Student: The target is the biotin protein ligase C-terminal domain-containing protein from Entamoeba: MEEGNVLGKIVKIQLIDNRCVVGTLEAVDHDGNLCIRHPYECRIIPPIKEGDKEIIDVVKMRSTVIPQGSWKSISIPNEQK

The starting antibody Fv, with heavy (HC) and light (LC) chains each numbered sequentially, is: VH: QVQLQESGPGLVKPSETLSLTCTVSGFSNNPHLVHWVRQAPGKGLEWLGVILLDVFTEYNTPFTSRLTISVDTSKNQFSLKLSSVTAADTAVYYCARDDDDDDVHWGQGTLVTVSS VL: EIVLTQSPDFQSVTPKEKVTITCRASQSIGSYLHWYQQKPDQSPKLLIKHASERVSGIPSRFSGSGSGTDFTLTINSLEAEDAATYYCQQYYNSLRTFGQGTKLEIK

Modelled complex:
């Protein structure tokens, strides 16, 4: 899995819904679940009305595990390249 | 141990842009929120905004039209730019970083005076 | 926006007395509240994190309590060095807010 190339690095994980997670990828289990250290959940809430700005919020995640099937891409933020 | 240091010019003319840099020393393999906070002389603390890597930036509502917070990740440097300043923007400016276990580390602050 | 309202704004106190400072949030914030101490010409110093957890190195006379909307900072036996301004700060969401501050002076 390409996830192994980023073990130990800060990653951005795009979830299958309109959320992303930023954290340190600590492990990937054999079922493909991601174990994340110090995860932040980032939301971009699209504007409902024309002209409204996006609402963006960041919260510390309670769960440190992202299940297989709940995410669609992993990328490295600029700091890690 | 993490250390934060604010830097920039101490005097800015009205209508110009205030520009500050926060340099963070100390390596971390974890993401951290970095905040900018200011304090006018004799007044309380005012949160300006926050950045998380190149992923997320949020500004306090009164500043959304004038404030830009950015990061140069290769230099571990965070920047604050506040445009169209007036005397009301005279303050000590701090950067602060959220750390492990809900801890927070602050820089020493830098005074910026807006004056003709 | 989550508004934090501190009480009192100012208090002049005699050493050795117990001091209580309150912080009320405009909505529930769980326990996501910090207390800071700030002395003149210094950066804010984190005293209490997560409503009640004293930061390492902070004297045991400082304690925090509360959850939801009502929070309290207590100084059980005031020392002269505790003269400072105290702020609560919520970190429930990314748009952080501070209380207006409580200034303590020694009589």
């Amino acid at each position: 899995m390409e996830e192994g190339n980023v073990l130990g690095k800060i990653v951005k994980i795009q979830l299958i819904d309109n959320r992303c997670v930023v954290g340190t990828l600590e492990a990937v289990d054999h079922d493909g679940n991601l174990c994340i250290r110090h995860p932040y959940e980032c939301r971009i809430i699209p504007p409902i009305k024309e002209g409204d700005k996006e609402i963006i919020d960041v919260v510390k995640m309670r769960s440190t595990v992202i299940p297989q099937g709940s995410w669609k891409s992993i990328s490295i933020p600029n700091e890690q390249k | 141990q993490v250390q934060l240091q604010e830097s920039g010019p101490g005097l800015v003319k009205p209508s110009e842009t205030l520009s500050l840099t926060c340099t963070v020393s100390g390596f971390s393999n974890n993401p951290h929120l970095v905040h900018w906070v200011r304090q006018a002389p004799g007044k309380g603390l005012e949160w300006l905004g926050v950045i998380l890597l190149d992923v997320f930036t949020e500004y306090n509502t009164p500043f959304t039209s004038r404030l830009t917070i950015s990061v140069d990740t290769s230099k571990n440097q965070f920047s604050l730019k506040l445009s169209s300043v007036t005397a009301a923007d005279t303050a000590v400016y701090y950067c602060a970083r959220d750390d492990d276990d809900d801890d927070v580390h602050w820089g020493q602050g830098t005074l910026v005076t807006v004056s003709s | 926006e989550i508004v934090l309202t501190q009480s009192p704004d100012f208090q002049s106190v005699t050493p050795k007395e117990k001091v209580t400072i309150t912080c009320r949030a405009s909505q529930s914030i769980g326990s996501y509240l910090h207390w800071y101490q700030q002395k003149p010409d210094q950066s804010p110093k984190l005293l209490i994190k997560h409503a009640s957890e004293r930061v390492s190195g902070i004297p045991s006379r400082f304690s925090g309590s509360g959850s939801g909307t009502d929070f309290t900072l207590t100084i059980n036996s005031l020392e002269a060095e505790d003269a400072a301004t105290y702020y609560c700060q919520q970190y429930y969401n990314s748009l952080r807010t501070f209380g207006q501050g409580t200034k303590l002076e020694i009589k």

Tutor: Every structure and effect on binding here comes from computation rather than measurement.

Student: What does HC N29G + HC E58K + HC D100P + LC G30S do?

Tutor: This mutant is predicted to bind more weakly than the start. HC K58 replaces an acid near target D57 and hydrogen-bonds to target I56's backbone. However, HC P100 trades a hydrogen bond to target H38 for a backbone bond to target K60, and LC S94 leaves target V58. Those losses may outweigh the gains.

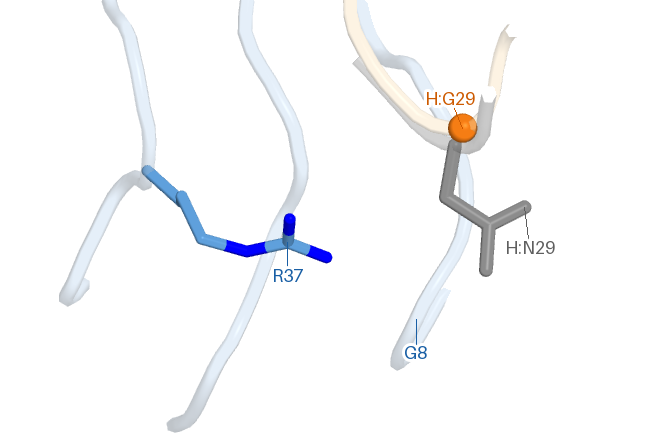
HC N29G near target G8 and R37, with the old side chain gray, the new orange and target residues blue. Here and below, any dashes link polar atoms that lie close in one sampled model; a bond that most other predictions lack is treated as absent in the text.

Student: And HC L52Y + HC F56H + HC T57D + LC S94R?

Tutor: It is predicted to bind far more weakly, with no reliable pose. Originally HC L52 rests against target V22 and Y40, and HC F56 against target I56, D57 and V58. More polar replacements may suit these largely hydrophobic patches poorly.

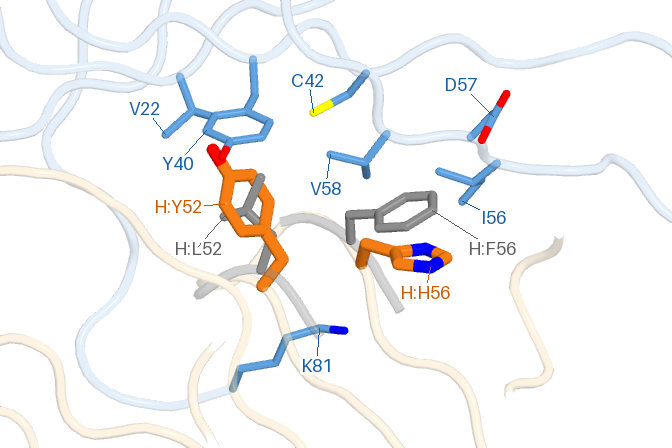
HC L52Y + HC F56H with target V22, Y40, I56 and V58.

Student: What about HC N30S + HC L52M + HC V55F + LC S94K?

Tutor: Predicted binding is much weaker, and the new contacts are uncertain. Serine may be too short to reproduce HC N30's hydrogen bonds to target T24, R37 and H38, though any of the mutations could contribute.

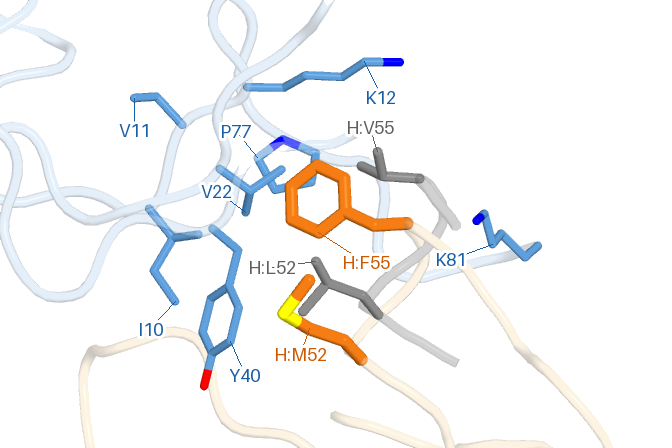
HC V55F + HC L52M with target V22, Y40 and P77.

Student: How does HC D54R + HC D98I fare?

Tutor: The pair is predicted to bind far more weakly and cannot be placed reliably. HC D54 normally hydrogen-bonds to target N78's backbone, which a long, positive arginine may not manage. HC D98 only grazes target Y40.

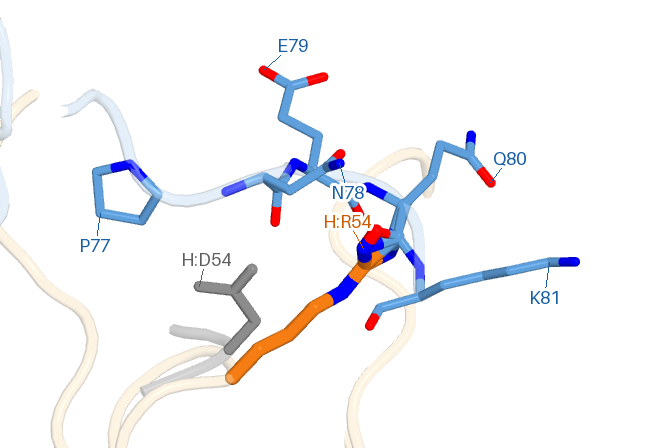
HC D54R with target P77 and N78.

Student: And HC L52N + LC S94G?

Tutor: Expect much weaker binding. The pose is uncertain, but glycine lacks the hydroxyl that LC S94 offers target D57, and asparagine puts a polar group where leucine meets target V22 and Y40.

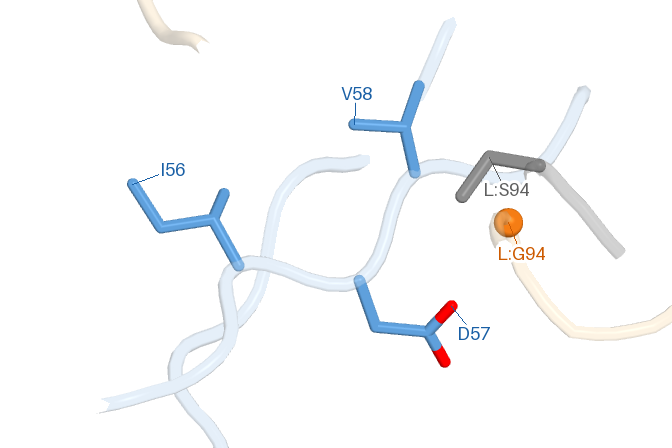
LC S94G with target I56, D57 and V58.

Student: What happens with HC N29S + HC L53D + HC D98E + HC D100K?

Tutor: This mutant is predicted to bind far more weakly, without a dependable structure. It alters both HC L53's nonpolar contact with target P77 and HC D100's hydrogen bond to target H38, and either could matter.

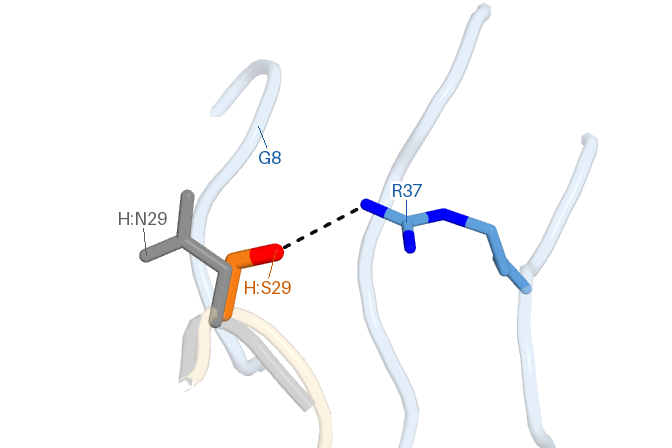
HC N29S near target G8 and R37.

Student: How about HC N30R + HC L52Q?

Tutor: Modelled binding weakens sharply, and the pose is unresolved. Arginine at HC 30 could repel target R37, a partner of the original asparagine, while glutamine makes HC 52 less hydrophobic.

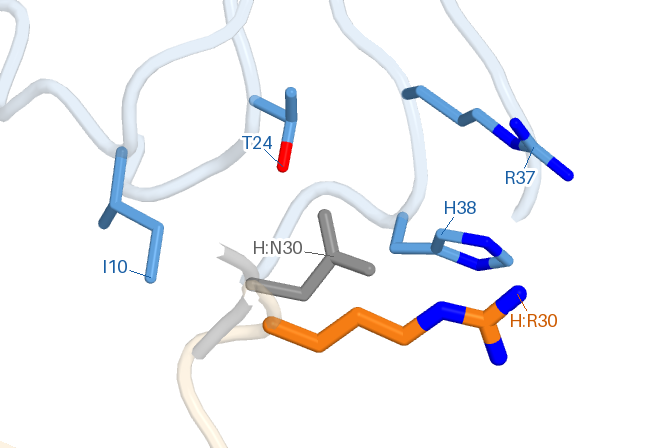
HC N30R with target T24, R37 and H38.

Student: What about just HC N29G + HC D100P?

Tutor: It is predicted to bind more weakly than the start, still the running best. No trustworthy pose emerges, but proline cannot make aspartate's side-chain hydrogen bond to target H38, and both mutations may change loop shape.

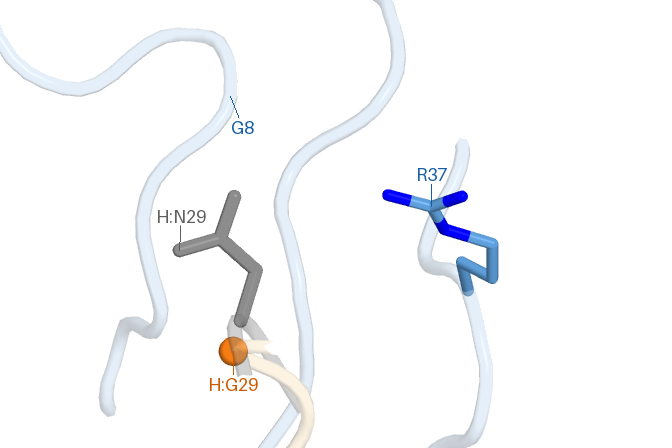
HC N29G near target G8 and R37.

Student: And HC L33Y + HC V55A?

Tutor: That combination is predicted to bind much more weakly, with unclear geometry. Tyrosine may crowd target Y40, which HC L33 touches, and alanine may underfill HC V55's space against target V22 and P77.

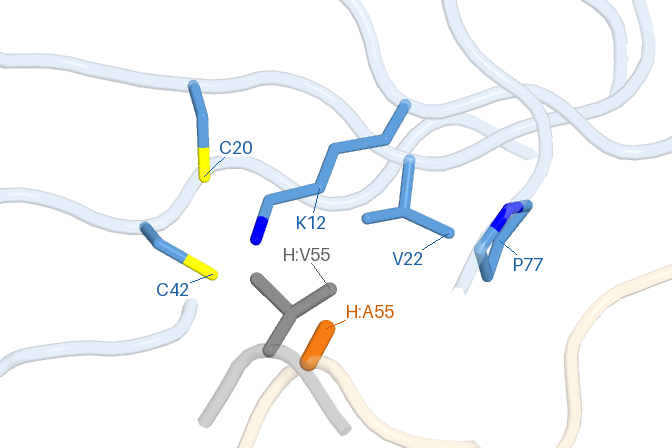
HC V55A with target V22 and P77.

Student: What does HC N30K + HC L33F + HC T57Y + HC E58N give?

Tutor: Far weaker predicted binding, and no reliable arrangement. Removing the acid near target D57 looks sensible, but losing HC N30's amide or enlarging HC L33 beside target Y40 may cost more.

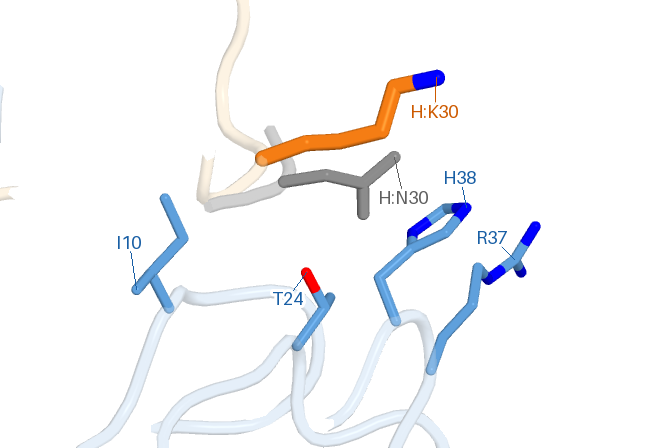
HC N30K with target T24, R37 and H38.

Student: And HC N29P + HC P31A + HC E58N + HC D103N?

Tutor: This mutant is predicted to bind more tightly and becomes the running best. Neutral HC N58 hydrogen-bonds to target I56's backbone and plausibly relieves repulsion from target D57. HC P29 loses the backbone bond to target T24, and HC A31 keeps only target I10, but HC H32 now engages target H38 and Y40. HC N103 makes no steady contact, and no single mutation can take the credit.

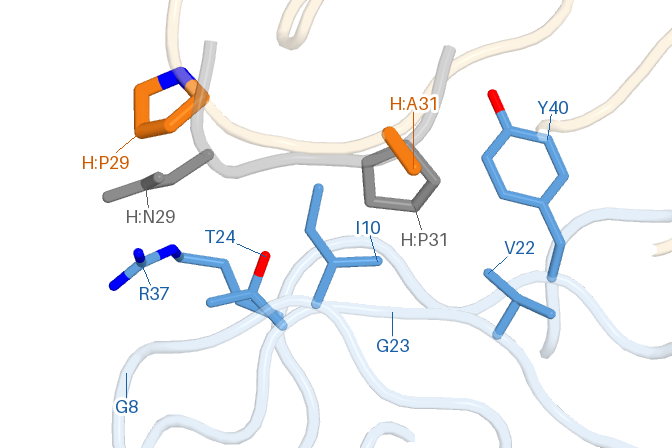
HC P31A + HC N29P with target I10, T24 and Y40.

Student: From there, what about LC Y32L + LC Y91V?

Tutor: Predicted binding tightens, so both mutations join the running best. Neither position steadily touches the target before or after, leaving the gain unexplained by contacts.

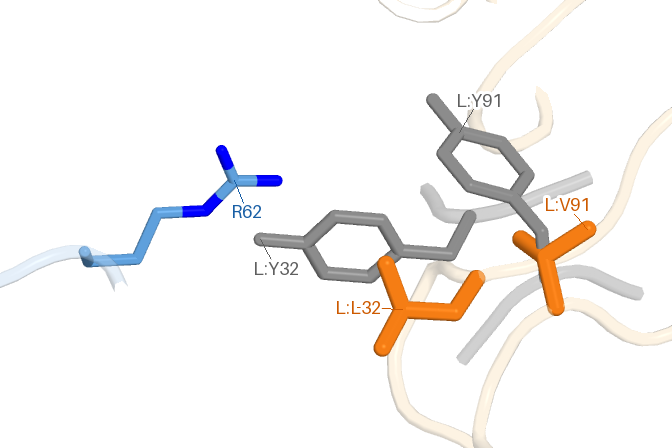
LC Y32L + LC Y91V with target R62.

Student: How does HC N30I + HC N58D compare?

Tutor: It is predicted to bind far more weakly than the running best. Isoleucine still touches target H38 but lacks asparagine's hydrogen bond to target T24, and HC H32 loses its bond to target Y40. HC N58 has no steady contact by now, yet aspartate there may restore repulsion near target D57.

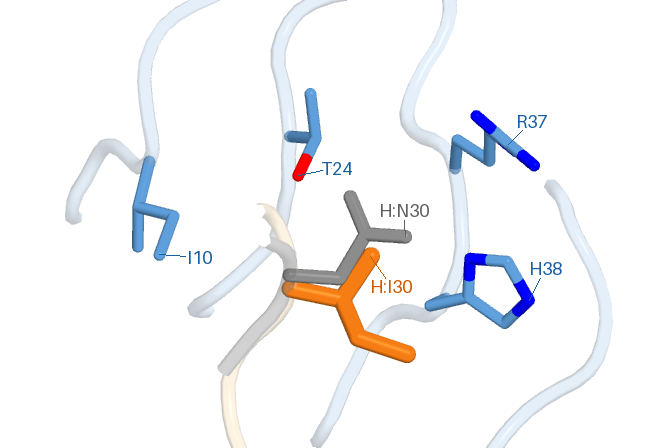
HC N30I with target T24 and H38.

Student: And HC F56E + HC D102E + LC H50E + LC Y92E?

Tutor: Computed binding is much weaker. HC E56 still lies along target I56, D57 and V58, even adding a hydrogen bond, but a charge probably suits that patch less than a ring. HC E102 loses aspartate's salt bridge to target K60 despite keeping the charge.

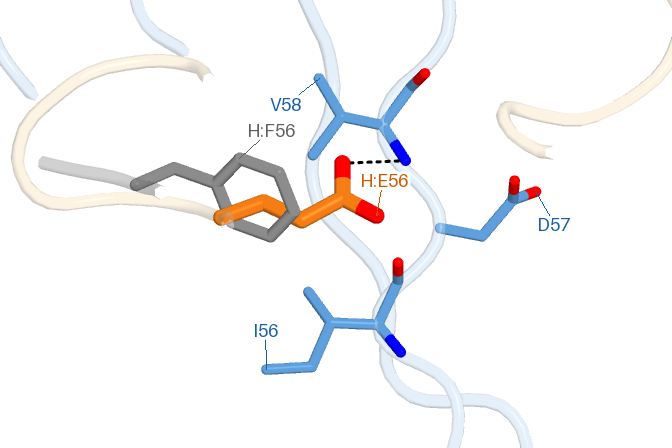
HC F56E with target I56, D57 and V58.

Student: What comes of HC V34D + LC N93R?

Tutor: The pair is predicted to bind more tightly and is carried forward. Where LC N93 only brushes target D57, arginine lies against target I45 and I55, probably using its long aliphatic stem. HC D34 has no steady contact, but may affect nearby loops: the backbones of HC D99 and HC D100 now hydrogen-bond to target K60, while HC H32 disengages.

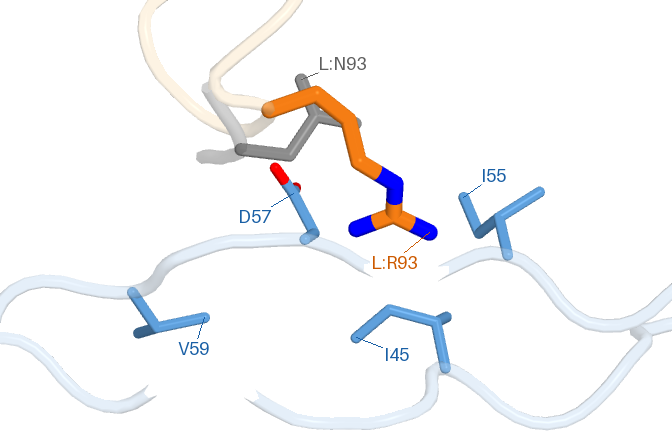
LC N93R with target I45, I55 and D57.

Student: How about HC P29N + HC A31P + HC N58Q + HC D102G?

Tutor: This mutant is predicted to bind more weakly. HC P31 regains target V22 and G23, and LC R93 swaps target I45 for a salt bridge to target D57. Losing HC D102's salt bridge to target K60 and HC N30's bond to target T24 may count for more.

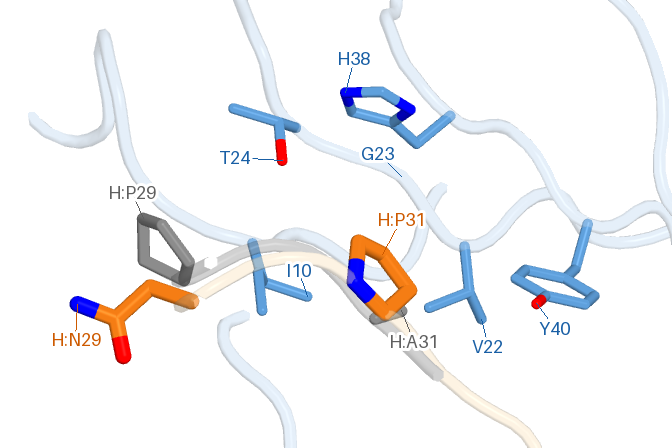
HC A31P + HC P29N with target I10, V22, T24 and Y40.

Student: And HC L52F + LC S94W?

Tutor: Predicted binding falls steeply, with no dependable pose. Phenylalanine is hydrophobic but may be too bulky against target Y40, and tryptophan removes the hydroxyl that bonds to target D57.

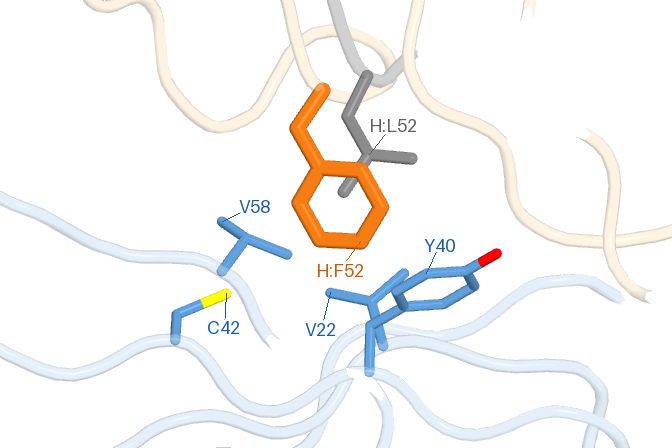
HC L52F with target V22 and Y40.

Student: What about HC L33F + HC V55F?

Tutor: It is predicted to bind much more weakly. HC F33 adds contact with target V58, but HC F55 loses target P77, HC A31 loses target Y40, and HC D99 loses its bond to target K60. The larger rings may displace the loops.

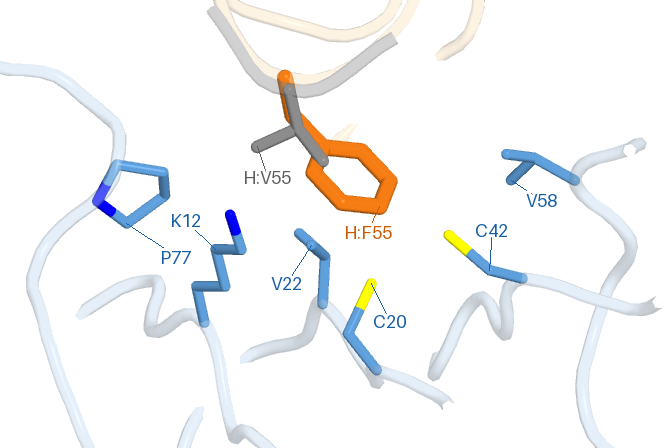
HC V55F with target K12, V22 and P77.

Student: Which design is best overall?

Tutor: The one carrying HC N29P + HC P31A + HC V34D + HC E58N + HC D103N + LC Y32L + LC Y91V + LC N93R. It has a confidently modelled interface and is predicted to bind far more tightly than the start: VH: QVQLQESGPGLVKPSETLSLTCTVSGFSPNAHLDHWVRQAPGKGLEWLGVILLDVFTNYNTPFTSRLTISVDTSKNQFSLKLSSVTAADTAVYYCARDDDDDNVHWGQGTLVTVSS VL: EIVLTQSPDFQSVTPKEKVTITCRASQSIGSLLHWYQQKPDQSPKLLIKHASERVSGIPSRFSGSGSGTDFTLTINSLEAEDAATYYCQQVYRSLRTFGQGTKLEIK

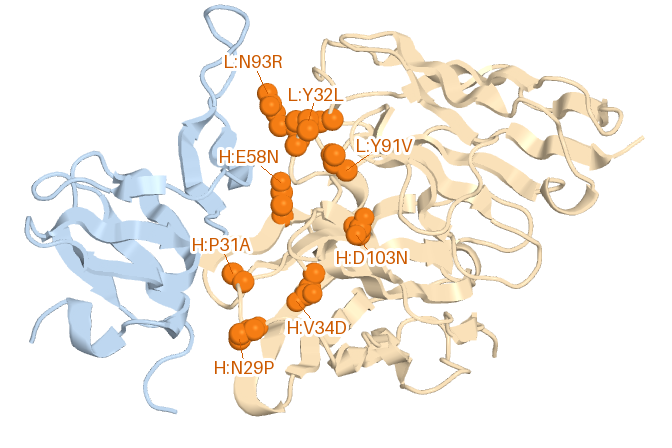
The final complex, with the target pale blue, the binder pale orange and changed side chains as orange spheres.

Student: So what does this target want from a binder?

Tutor: The predictions favor medium aliphatic side chains, with HC L33 and HC L52 against target Y40 and HC L53 and HC V55 against target P77, plus aromatic HC F56 along target I56 to V58. They also favor short polar partners: HC N30 for target T24 and H38, HC D54 for target N78, HC D102 for target K60 and LC S94 for target D57. A neutral HC 58 and a long LC R93 reaching target I45 and I55 accompany gains.

They disfavor replacing those polar partners, putting rings at HC 33, 52 or 55, and bringing polar groups onto the hydrophobic patches. Because every mutant combines mutations, each preference remains an inference.